# Reading an Antibody Interface on an LprI-like Domain

## The two partners and the site

The target is a lysozyme inhibitor LprI-like N-terminal domain-containing protein from Pantoea. The binder is an antibody Fv, a heavy-chain and a light-chain variable domain.

Target sequence: MKKGIIVFLFFGVLQNYANAQDVCGKAVNDGEVFSCFNSAKQAAEKTLNEEYIAAKNRIAAEYSASPADLQSYTSTLTESQRGWLKYRDGQCNLESFMAEKGTVTYDTLKDKCVARVDLERVEQLKAIPYE

Starting antibody: VH: DVQLQESGPSLVKPSQTLSLTCSVTGDFIGGEYWSWIRKFPGNRLEYMGYVDYDGSTAYNPSLKSRISITRDTSKNQYYLDLNSVTTEDTATYYCANTGRGYWGQGTLVTVSA VL: DIVLTQSPATLSVTPGNSVSLSCRASQSIDFAVHWYQQKSHESPRLLIKYAATSLSGIPSRFSGSGSGTDFTLSINSVETEDFGMYFCQQVNSFPTTFGGGTKLEIK

Predicted complex (target, then binder):
Amino acid sequence: MKKGIIVFLFFGVLQNYANAQDVCGKAVNDGEVFSCFNSAKQAAEKTLNEEYIAAKNRIAAEYSASPADLQSYTSTLTESQRGWLKYRDGQCNLESFMAEKGTVTYDTLKDKCVARVDLERVEQLKAIPYE
Amino acid sequence: DVQLQESGPSLVKPSQTLSLTCSVTGDFIGGEYWSWIRKFPGNRLEYMGYVDYDGSTAYNPSLKSRISITRDTSKNQYYLDLNSVTTEDTATYYCANTGRGYWGQGTLVTVSA
Amino acid sequence: DIVLTQSPATLSVTPGNSVSLSCRASQSIDFAVHWYQQKSHESPRLLIKYAATSLSGIPSRFSGSGSGTDFTLSINSVETEDFGMYFCQQVNSFPTTFGGGTKLEIK
Repeated sequence: MKKGIIVFLFFGVLQNYANAQDVCGKAVNDGEVFSCFNSAKQAAEKTLNEEYIAAKNRIAAEYSASPADLQSYTSTLTESQRGWLKYRDGQCNLESFMAEKGTVTYDTLKDKCVARVDLERVEQLKAIPYE
Repeated sequence: DVQLQESGPSLVKPSQTLSLTCSVTGDFIGGEYWSWIRKFPGNRLEYMGYVDYDGSTAYNPSLKSRISITRDTSKNQYYLDLNSVTTEDTATYYCANTGRGYWGQGTLVTVSA
Repeated sequence: DIVLTQSPATLSVTPGNSVSLSCRASQSIDFAVHWYQQKSHESPRLLIKYAATSLSGIPSRFSGSGSGTDFTLSINSVETEDFGMYFCQQVNSFPTTFGGGTKLEIK
């Protein structure tokens, strides 16, 4: 009755299988690493844009009876998003600082940073409007 | 949507300085590096150089003593100065964010007496 | 400087057919090639980064392949809007350099 030991060995195989599904852990050269993080950045940008639009739609639904509040909330969100974009640029400049411009390392670090920071912003946008 | 637009003279006399402006909309130039590229008659492209977000530059060695790329983040603009031009500098000049693949429409500059 | 040689210089094709455009580097540049399209009176458009990575919004009929010194841009089922100039660019060594272009034209 050593089937439990076999189960642990299969658990180790499943763990290796999960690591093999790590989006950017399977890359074998710098070009594949770039491709992986560029895809993540493209997906995060799409998600960010969709959530920004969704947040604006939720504001419109919540304040439909108060045009002045609707305009003020929407304007404030627009200004907030513009400020956030400047923050993202600065943060991702810091994370890519040591890489030479125009290299695959620079492009990879920028895209990796943008993907992460975008998804963090998506979570903030999902909370809008506040009660 | 990022847009780049070149502006400046279309005709420059030999030995003068060619000065061009790139105006950027839809992106803040302090977050990236920004390039000048030119296309000679006959479709030959030449990378001229860039200015990055802290004002640092890199220039094609073929132009190093003649080229200056600068920026003004308050106007969201960056600039090309090319000194001591000759007729061989006749080309269409592009500003570009080559990292993201955004190029201006280009401006033809003719160097002629 | 690294020289990129594009061939053919001109490629005539009937819409619906597939084509391959060649870019060869004077020395190994690993995967460090970008591909651009430039239509008449338009800005260059970046299609492919680092040999094979397509950018957002680029039609799936465009694909890139190759490594070392030999690179290919493939266009499956050419559309009428695809006619124009195609350039490769090496980004392995500064200064970055461009190929001489391939003109894709209607047969």

Numbering runs sequentially along each chain, not by an antibody scheme. No binding was measured for anything described here; the structures and the effects on binding are all computed predictions.

The antibody sits on a mostly helical surface with one loop running through it. The target's F34, V104 and Y106 offer nonpolar or aromatic surface, N38, Q42 and N93 are polar, and charges are scattered between them: K86 and K101 positive, D30, D89, E100 and D107 negative. In the starting model the heavy-chain faces K101, D89 and N93, while the light-chain covers F34, V104, D107 and the helix carrying S35, N38 and Q42.

## Heavy-chain loops and the light-chain rim

The first round joined heavy-chain G30N, in CDR-H1, with light-chain S56L, in CDR-L2. G30 made a backbone hydrogen bond to the target's N93, and S56 rested against Q42. What the G30N + S56L variant does to binding, relative to the best design so far, is predicted to be a large reduction, so the starting antibody stayed in place. The model settled on no reliable placement, leaving no new contacts to compare. One possible factor is that leucine offers Q42 no polar partner.

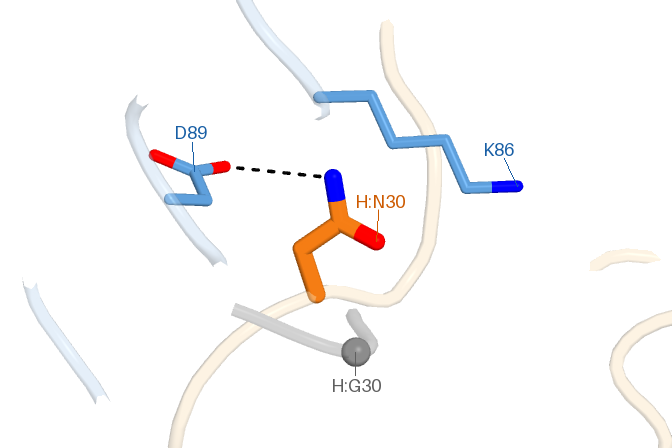
Heavy-chain G30N near the target's K86 and D89, with the old side chain in gray, the new one in orange and the target's residues in blue. The close-ups each come from a single predicted structure, whose polar contacts are dashed; some don't hold up in repeat predictions, and the text doesn't count them.

The second round paired heavy-chain D52E with light-chain L55I. D52, in CDR-H2, formed a salt bridge with the target's K101; L55, in CDR-L2, made only slight contact with Q42. With D52E + L55I, binding is predicted to weaken greatly, and the starting antibody was kept. Again the variant's pose was unreliable. Glutamate keeps the negative charge and isoleucine stays nonpolar, so the contacts do not explain the size of the loss.

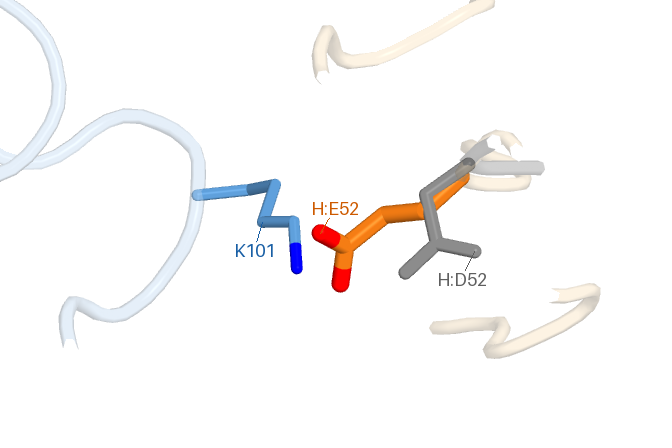
Heavy-chain D52E beside the target's K101, with the variant laid onto the earlier design's pose.

The third round combined heavy-chain Y53F with light-chain F31R. Y53, in CDR-H2, lay against the target's N93 and K101; F31, in CDR-L1, covered D30, G31 and V104. Y53F + F31R was evaluated for its effect on binding to the target, and the predicted call is strongly unfavorable. The starting antibody remained the best design so far. No dependable contacts could be read from the variant, though arginine probably replaces F31's nonpolar ring poorly beside V104.

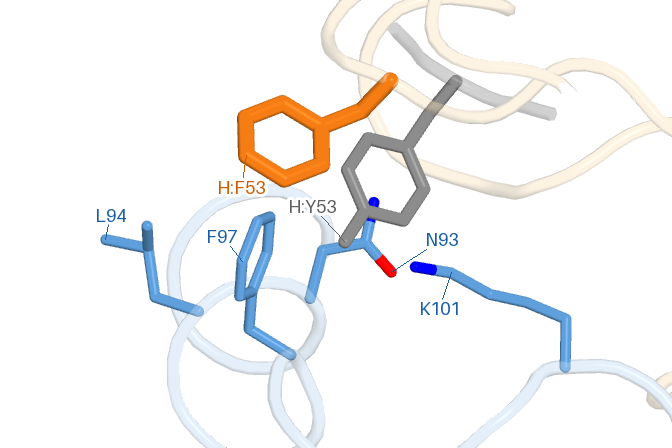
Heavy-chain Y53F near the target's N93, L94, F97 and K101.

## CDR-H3 and the light-chain loops

The next round changed heavy-chain R100K, in CDR-H3, and light-chain A32D, in CDR-L1. R100 only grazed the target's D89, and A32 had no steady contact. What the R100K + A32D variant does to binding, relative to the best design so far, is predicted to be an improvement, and both substitutions were carried forward. K100 had no lasting contact and D32 made a slight one with V104. Elsewhere, heavy-chain Y53 lost its contact with K101, and light-chain F31 lost D30 and G31. The contacts therefore do not explain the gain.

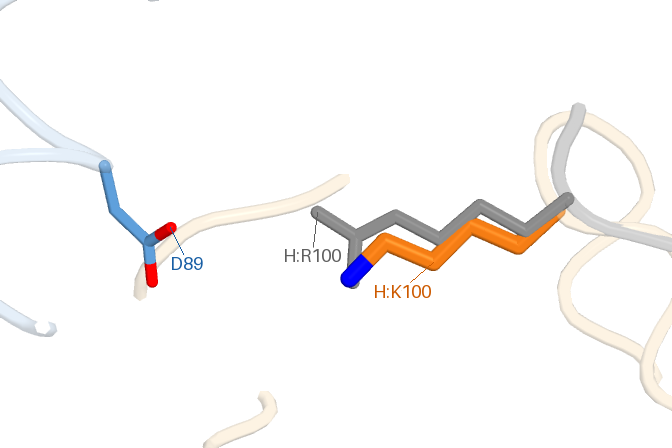
Heavy-chain R100K near the target's D89.

Light-chain T53L and V91S came next. T53, in CDR-L2, lay against the target's F34 and N38; V91, in CDR-L3, lightly touched G102. With T53L + V91S, binding is predicted to weaken, and the best design so far was retained. L53 still covered F34 and N38 and added S35, while S91 kept the slight touch on G102. Light-chain F31 also gave up N29 but regained D30, G31 and V104. Nothing in these contacts accounts for the loss.

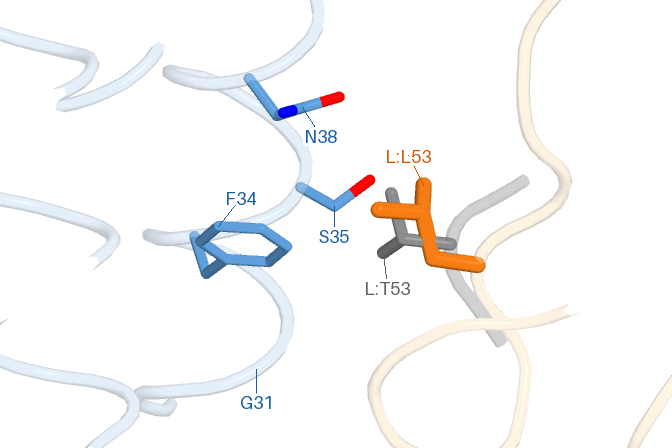
Light-chain T53L among the target's G31, F34, S35 and N38.

The following round joined heavy-chain Y33L with light-chain Y50L and S54Y. Y33, in CDR-H1, rested on the target's K101 and Y106. Light-chain Y50, in CDR-L2, lay against F34, T103, V104 and D107, and its side chain hydrogen-bonded to D107 and to the backbone of G102, T103 and V104. S54 lightly met N38 and Q42. Y33L + Y50L + S54Y was evaluated for its effect on binding to the target, and the predicted call is strongly unfavorable; none was kept. The variant's pose was uncertain, but leucine at light-chain position 50 cannot supply tyrosine's side-chain hydrogen bonds, a likely contributor.

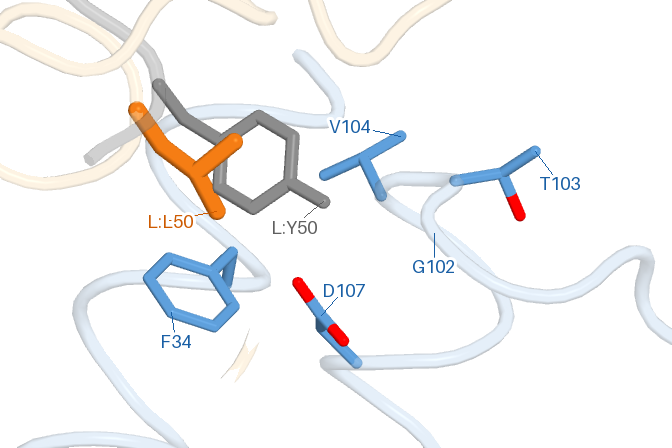
Light-chain Y50L near the target's F34, G102, T103, V104 and D107, with the variant laid onto the earlier design's pose.

## CDR-H1 across K86, D89 and K101

This round brought together heavy-chain F28Y and light-chain D32I and V91T. F28, in CDR-H1, covered the target's K86; D32 and V91 had only slight contacts, with V104 and G102. What the F28Y + D32I + V91T variant does to binding, relative to the best design so far, is predicted to be a large reduction, and that design stood. Y28 still covered K86 and T91 still touched G102, but I32 lost V104. Heavy-chain E32 gained a salt bridge with K110, while heavy-chain Y50 left K101. These modest shifts do not explain so large a loss.

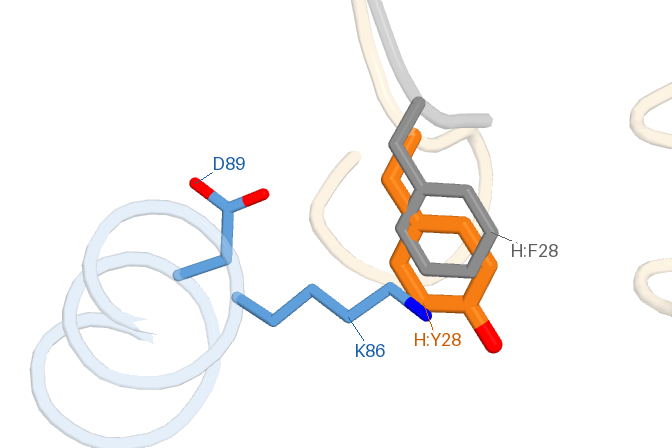
Heavy-chain F28Y near the target's K86 and D89.

Two neighbors in CDR-H1 changed next: heavy-chain E32D and Y33W. E32 placed a negative charge close to the target's D89, and Y33 lay on K101 and Y106. With E32D + Y33W, binding is predicted to improve, and both were carried forward. W33 kept those contacts and reached G102, while D32 only touched Y106 lightly. The larger aromatic surface may have helped, though easing the like-charge contact with D89 could also have contributed.

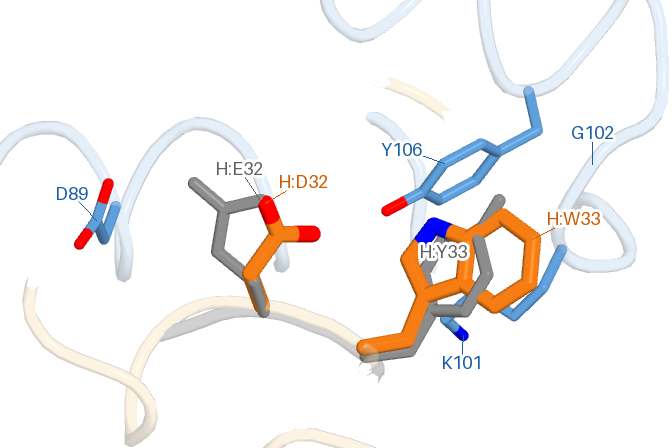
Heavy-chain Y33W and E32D near the target's D89, K101, G102 and Y106.

## Both chains around K101 and D107

Heavy-chain Y53G was then joined with light-chain K49Y and S56G. Y53 lay against the target's N93 in this design. K49, a framework residue, rested on F34 and formed a salt bridge with D107, and S56 met Q42. Y53G + K49Y + S56G was evaluated for its effect on binding to the target, and the predicted call is strongly unfavorable. The best design so far was unchanged. No trustworthy new contacts emerged, but tyrosine cannot replace lysine's positive charge opposite D107, which may be part of the loss.

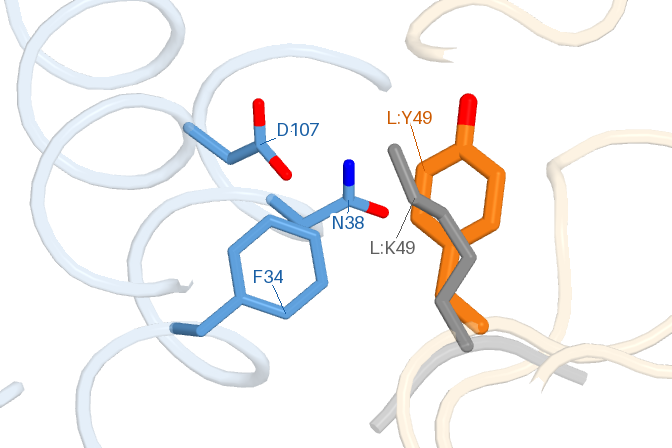
Light-chain K49Y near the target's F34, N38 and D107.

The next set was heavy-chain F28L and D52N with light-chain V91Y. F28 covered the target's K86, D52 held its salt bridge with K101, and V91 brushed G102. What the F28L + D52N + V91Y variant does to binding, relative to the best design so far, is predicted to be a large reduction, so all three were dropped. The modelled placement was too uncertain to compare contacts. Neutral asparagine cannot maintain the salt bridge with K101, a plausible factor among the three.

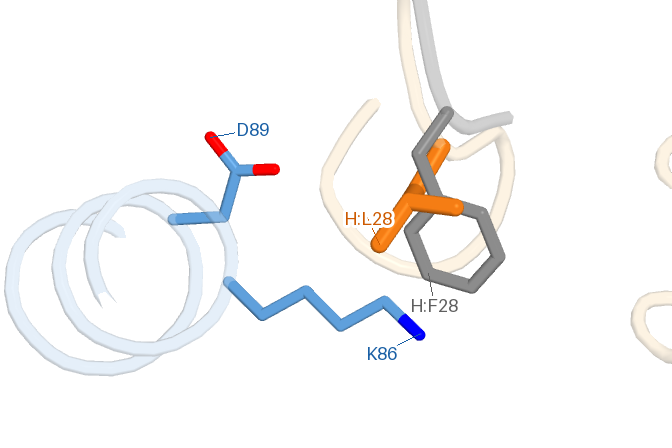
Heavy-chain F28L near the target's K86 and D89, with the variant laid onto the earlier design's pose.

## CDR-H1 and CDR-H2 beside the charged loop

Heavy-chain G31L and A58K were combined with light-chain D32N. G31 made a backbone hydrogen bond to the target's N93, A58 had no steady contact, and D32 lightly touched V104. With G31L + A58K + D32N, binding is predicted to improve, and all three were carried forward. L31 kept the backbone bond and added contacts with K86 and D89; K58 formed a salt bridge with E100; N32 kept its light touch. Heavy-chain Y53 regained K101, and light-chain S54 a backbone hydrogen bond to Q42. The added nonpolar contact and the new charge pair are likely contributors, but their shares are unknown.

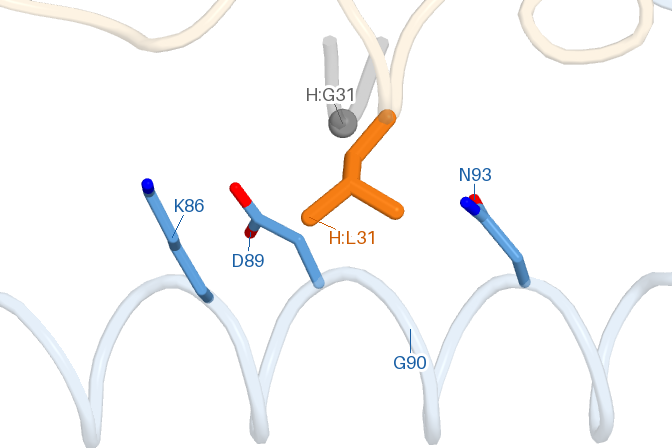
Heavy-chain G31L near the target's K86, D89, G90 and N93.

Heavy-chain W33G followed, with light-chain N92T and T96P in CDR-L3. W33 covered the target's K101, G102 and Y106; N92 and T96 had no steady contacts. W33G + N92T + T96P was evaluated for its effect on binding to the target, and the predicted call is strongly unfavorable. The best design so far was kept. G33 retained only a faint touch on K101, while T92 and P96 still met nothing steadily. K58 lost E100, and light-chain Y50 lost T103; K100 gained a salt bridge with D89, but D32 now sat close to that same acid. Losing the large aromatic side chain is a probable cause.

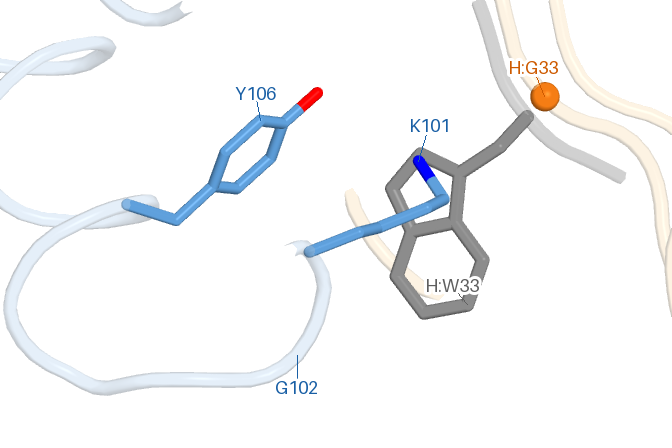
Heavy-chain W33G near the target's K101, G102 and Y106.

Heavy-chain Y53D was next tried with light-chain L55I. Y53 lay against the target's N93 and K101, and L55 slightly touched Q42. What the Y53D + L55I variant does to binding, relative to the best design so far, is predicted to be a reduction, and neither was adopted. D53 hydrogen-bonded to N93 but lost K101, while I55 kept its slight contact. Aspartate lacks tyrosine's broad aromatic surface, which probably matters here.

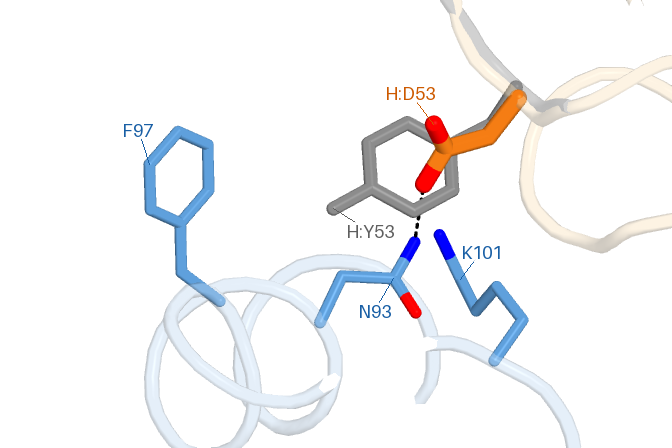
Heavy-chain Y53D near the target's N93, F97 and K101.

## Light-chain Y50 and its neighbors

Light-chain F31L and Y50V changed two aromatic residues together. F31 covered the target's D30, G31 and V104; Y50 lay against F34, T103, V104 and D107, with side-chain hydrogen bonds to D107 and the backbone of G102, T103 and V104. With F31L + Y50V, binding is predicted to weaken, and the best design so far remained. L31 only grazed N29 and G31, and V50 kept just F34 and V104. T53 also lost N38, and S54 its backbone bond to Q42. Valine's inability to make tyrosine's side-chain hydrogen bonds is one likely reason.

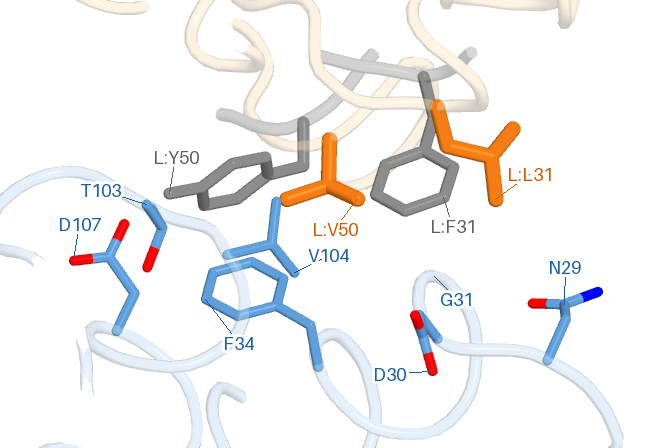
Light-chain Y50V and F31L near the target's N29, D30, G31, F34, T103, V104 and D107.

Heavy-chain L31F was paired with light-chain Y50R. L31 contacted the target's K86 and D89 and made a backbone hydrogen bond to N93; Y50 held the contacts just described. L31F + Y50R was evaluated for its effect on binding to the target, and the predicted call is strongly unfavorable. Neither was carried forward. The variant had no reliable pose. Arginine's charge could suit D107, but it brings no aromatic ring to F34 and V104, a possible cost.

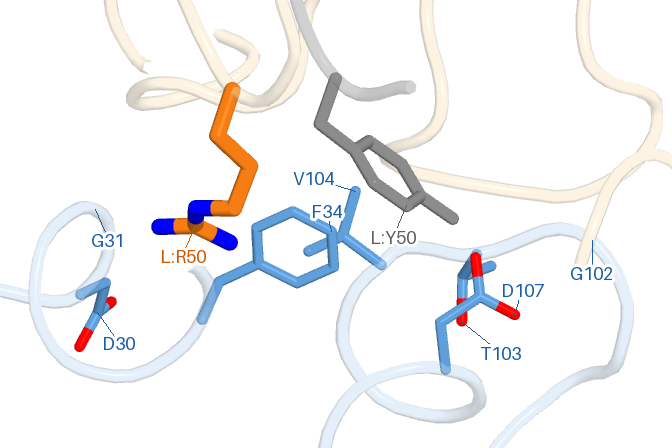
Light-chain Y50R near the target's D30, G31, F34, G102, T103, V104 and D107.

Heavy-chain L31H was tried with light-chain Y50T, replacing the same two residues and their same contacts. What the L31H + Y50T variant does to binding, relative to the best design so far, is predicted to be a large reduction, and that design was kept. H31 preserved all of L31's contacts, whereas T50 kept only F34 and V104. Light-chain N32 gained a side-chain hydrogen bond to V104's backbone, but heavy-chain F28 lost K86, and D52 and Y53 lost contact with K101. Threonine's smaller, nonaromatic side chain probably contributed.

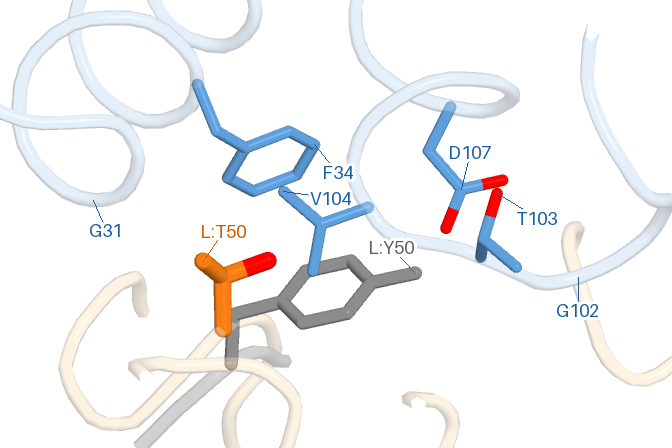
Light-chain Y50T near the target's G31, F34, G102, T103, V104 and D107.

The best design overall is the one that gained heavy-chain G31L and A58K with light-chain D32N, and it is predicted to bind far better than the starting antibody. It also carries heavy-chain E32D, Y33W and R100K; light-chain position 32 went from alanine through aspartate to asparagine.

Final antibody: VH: DVQLQESGPSLVKPSQTLSLTCSVTGDFIGLDWWSWIRKFPGNRLEYMGYVDYDGSTKYNPSLKSRISITRDTSKNQYYLDLNSVTTEDTATYYCANTGKGYWGQGTLVTVSA VL: DIVLTQSPATLSVTPGNSVSLSCRASQSIDFNVHWYQQKSHESPRLLIKYAATSLSGIPSRFSGSGSGTDFTLSINSVETEDFGMYFCQQVNSFPTTFGGGTKLEIK

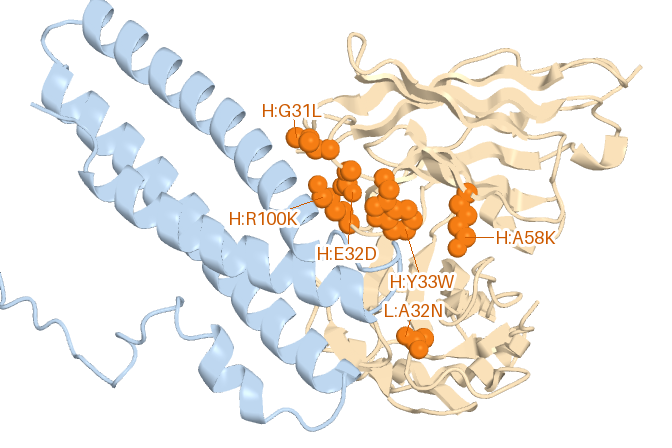
The whole final complex, with the target in pale blue, the antibody in pale orange and the side chains that differ from the start as orange spheres.

## What this target wants from a binder

The predictions favor a heavy-chain that gives K101 both aromatic cover and a negative partner. Tryptophan at position 33 and tyrosine at 53 supply the cover, and D52 the charge. Leucine or glycine at 33, and phenylalanine, glycine or aspartate at 53, all appeared in weaker variants, though always with other changes. D52 is best left alone: neither asparagine nor glutamate came through, and glutamate shows that charge alone may not be enough.

Leucine at heavy-chain position 31 suits the K86 and D89 surface, and lysine at 58 can pair with E100. Phenylalanine and histidine at 31 were tried only alongside losses of light-chain Y50, so they remain unresolved. F28 is a sensible residue to keep over K86, but its replacements were never isolated either.

On the light-chain, the predictions favor tyrosine at position 50, where one side chain combines aromatic contact with hydrogen bonds. Leucine, valine, arginine and threonine all accompanied weaker predicted binding. Phenylalanine at 31 and lysine at 49, opposite D107, also look worth preserving. Asparagine at 32 belongs to the best design, but its own contribution is unclear.

The main things to avoid are stripping aromatic side chains from the center of the interface, removing the charges that face K101 and D107, and placing extra negative charge near D89. Contacts alone are an incomplete guide: some variants kept most of theirs and were still predicted to bind less well.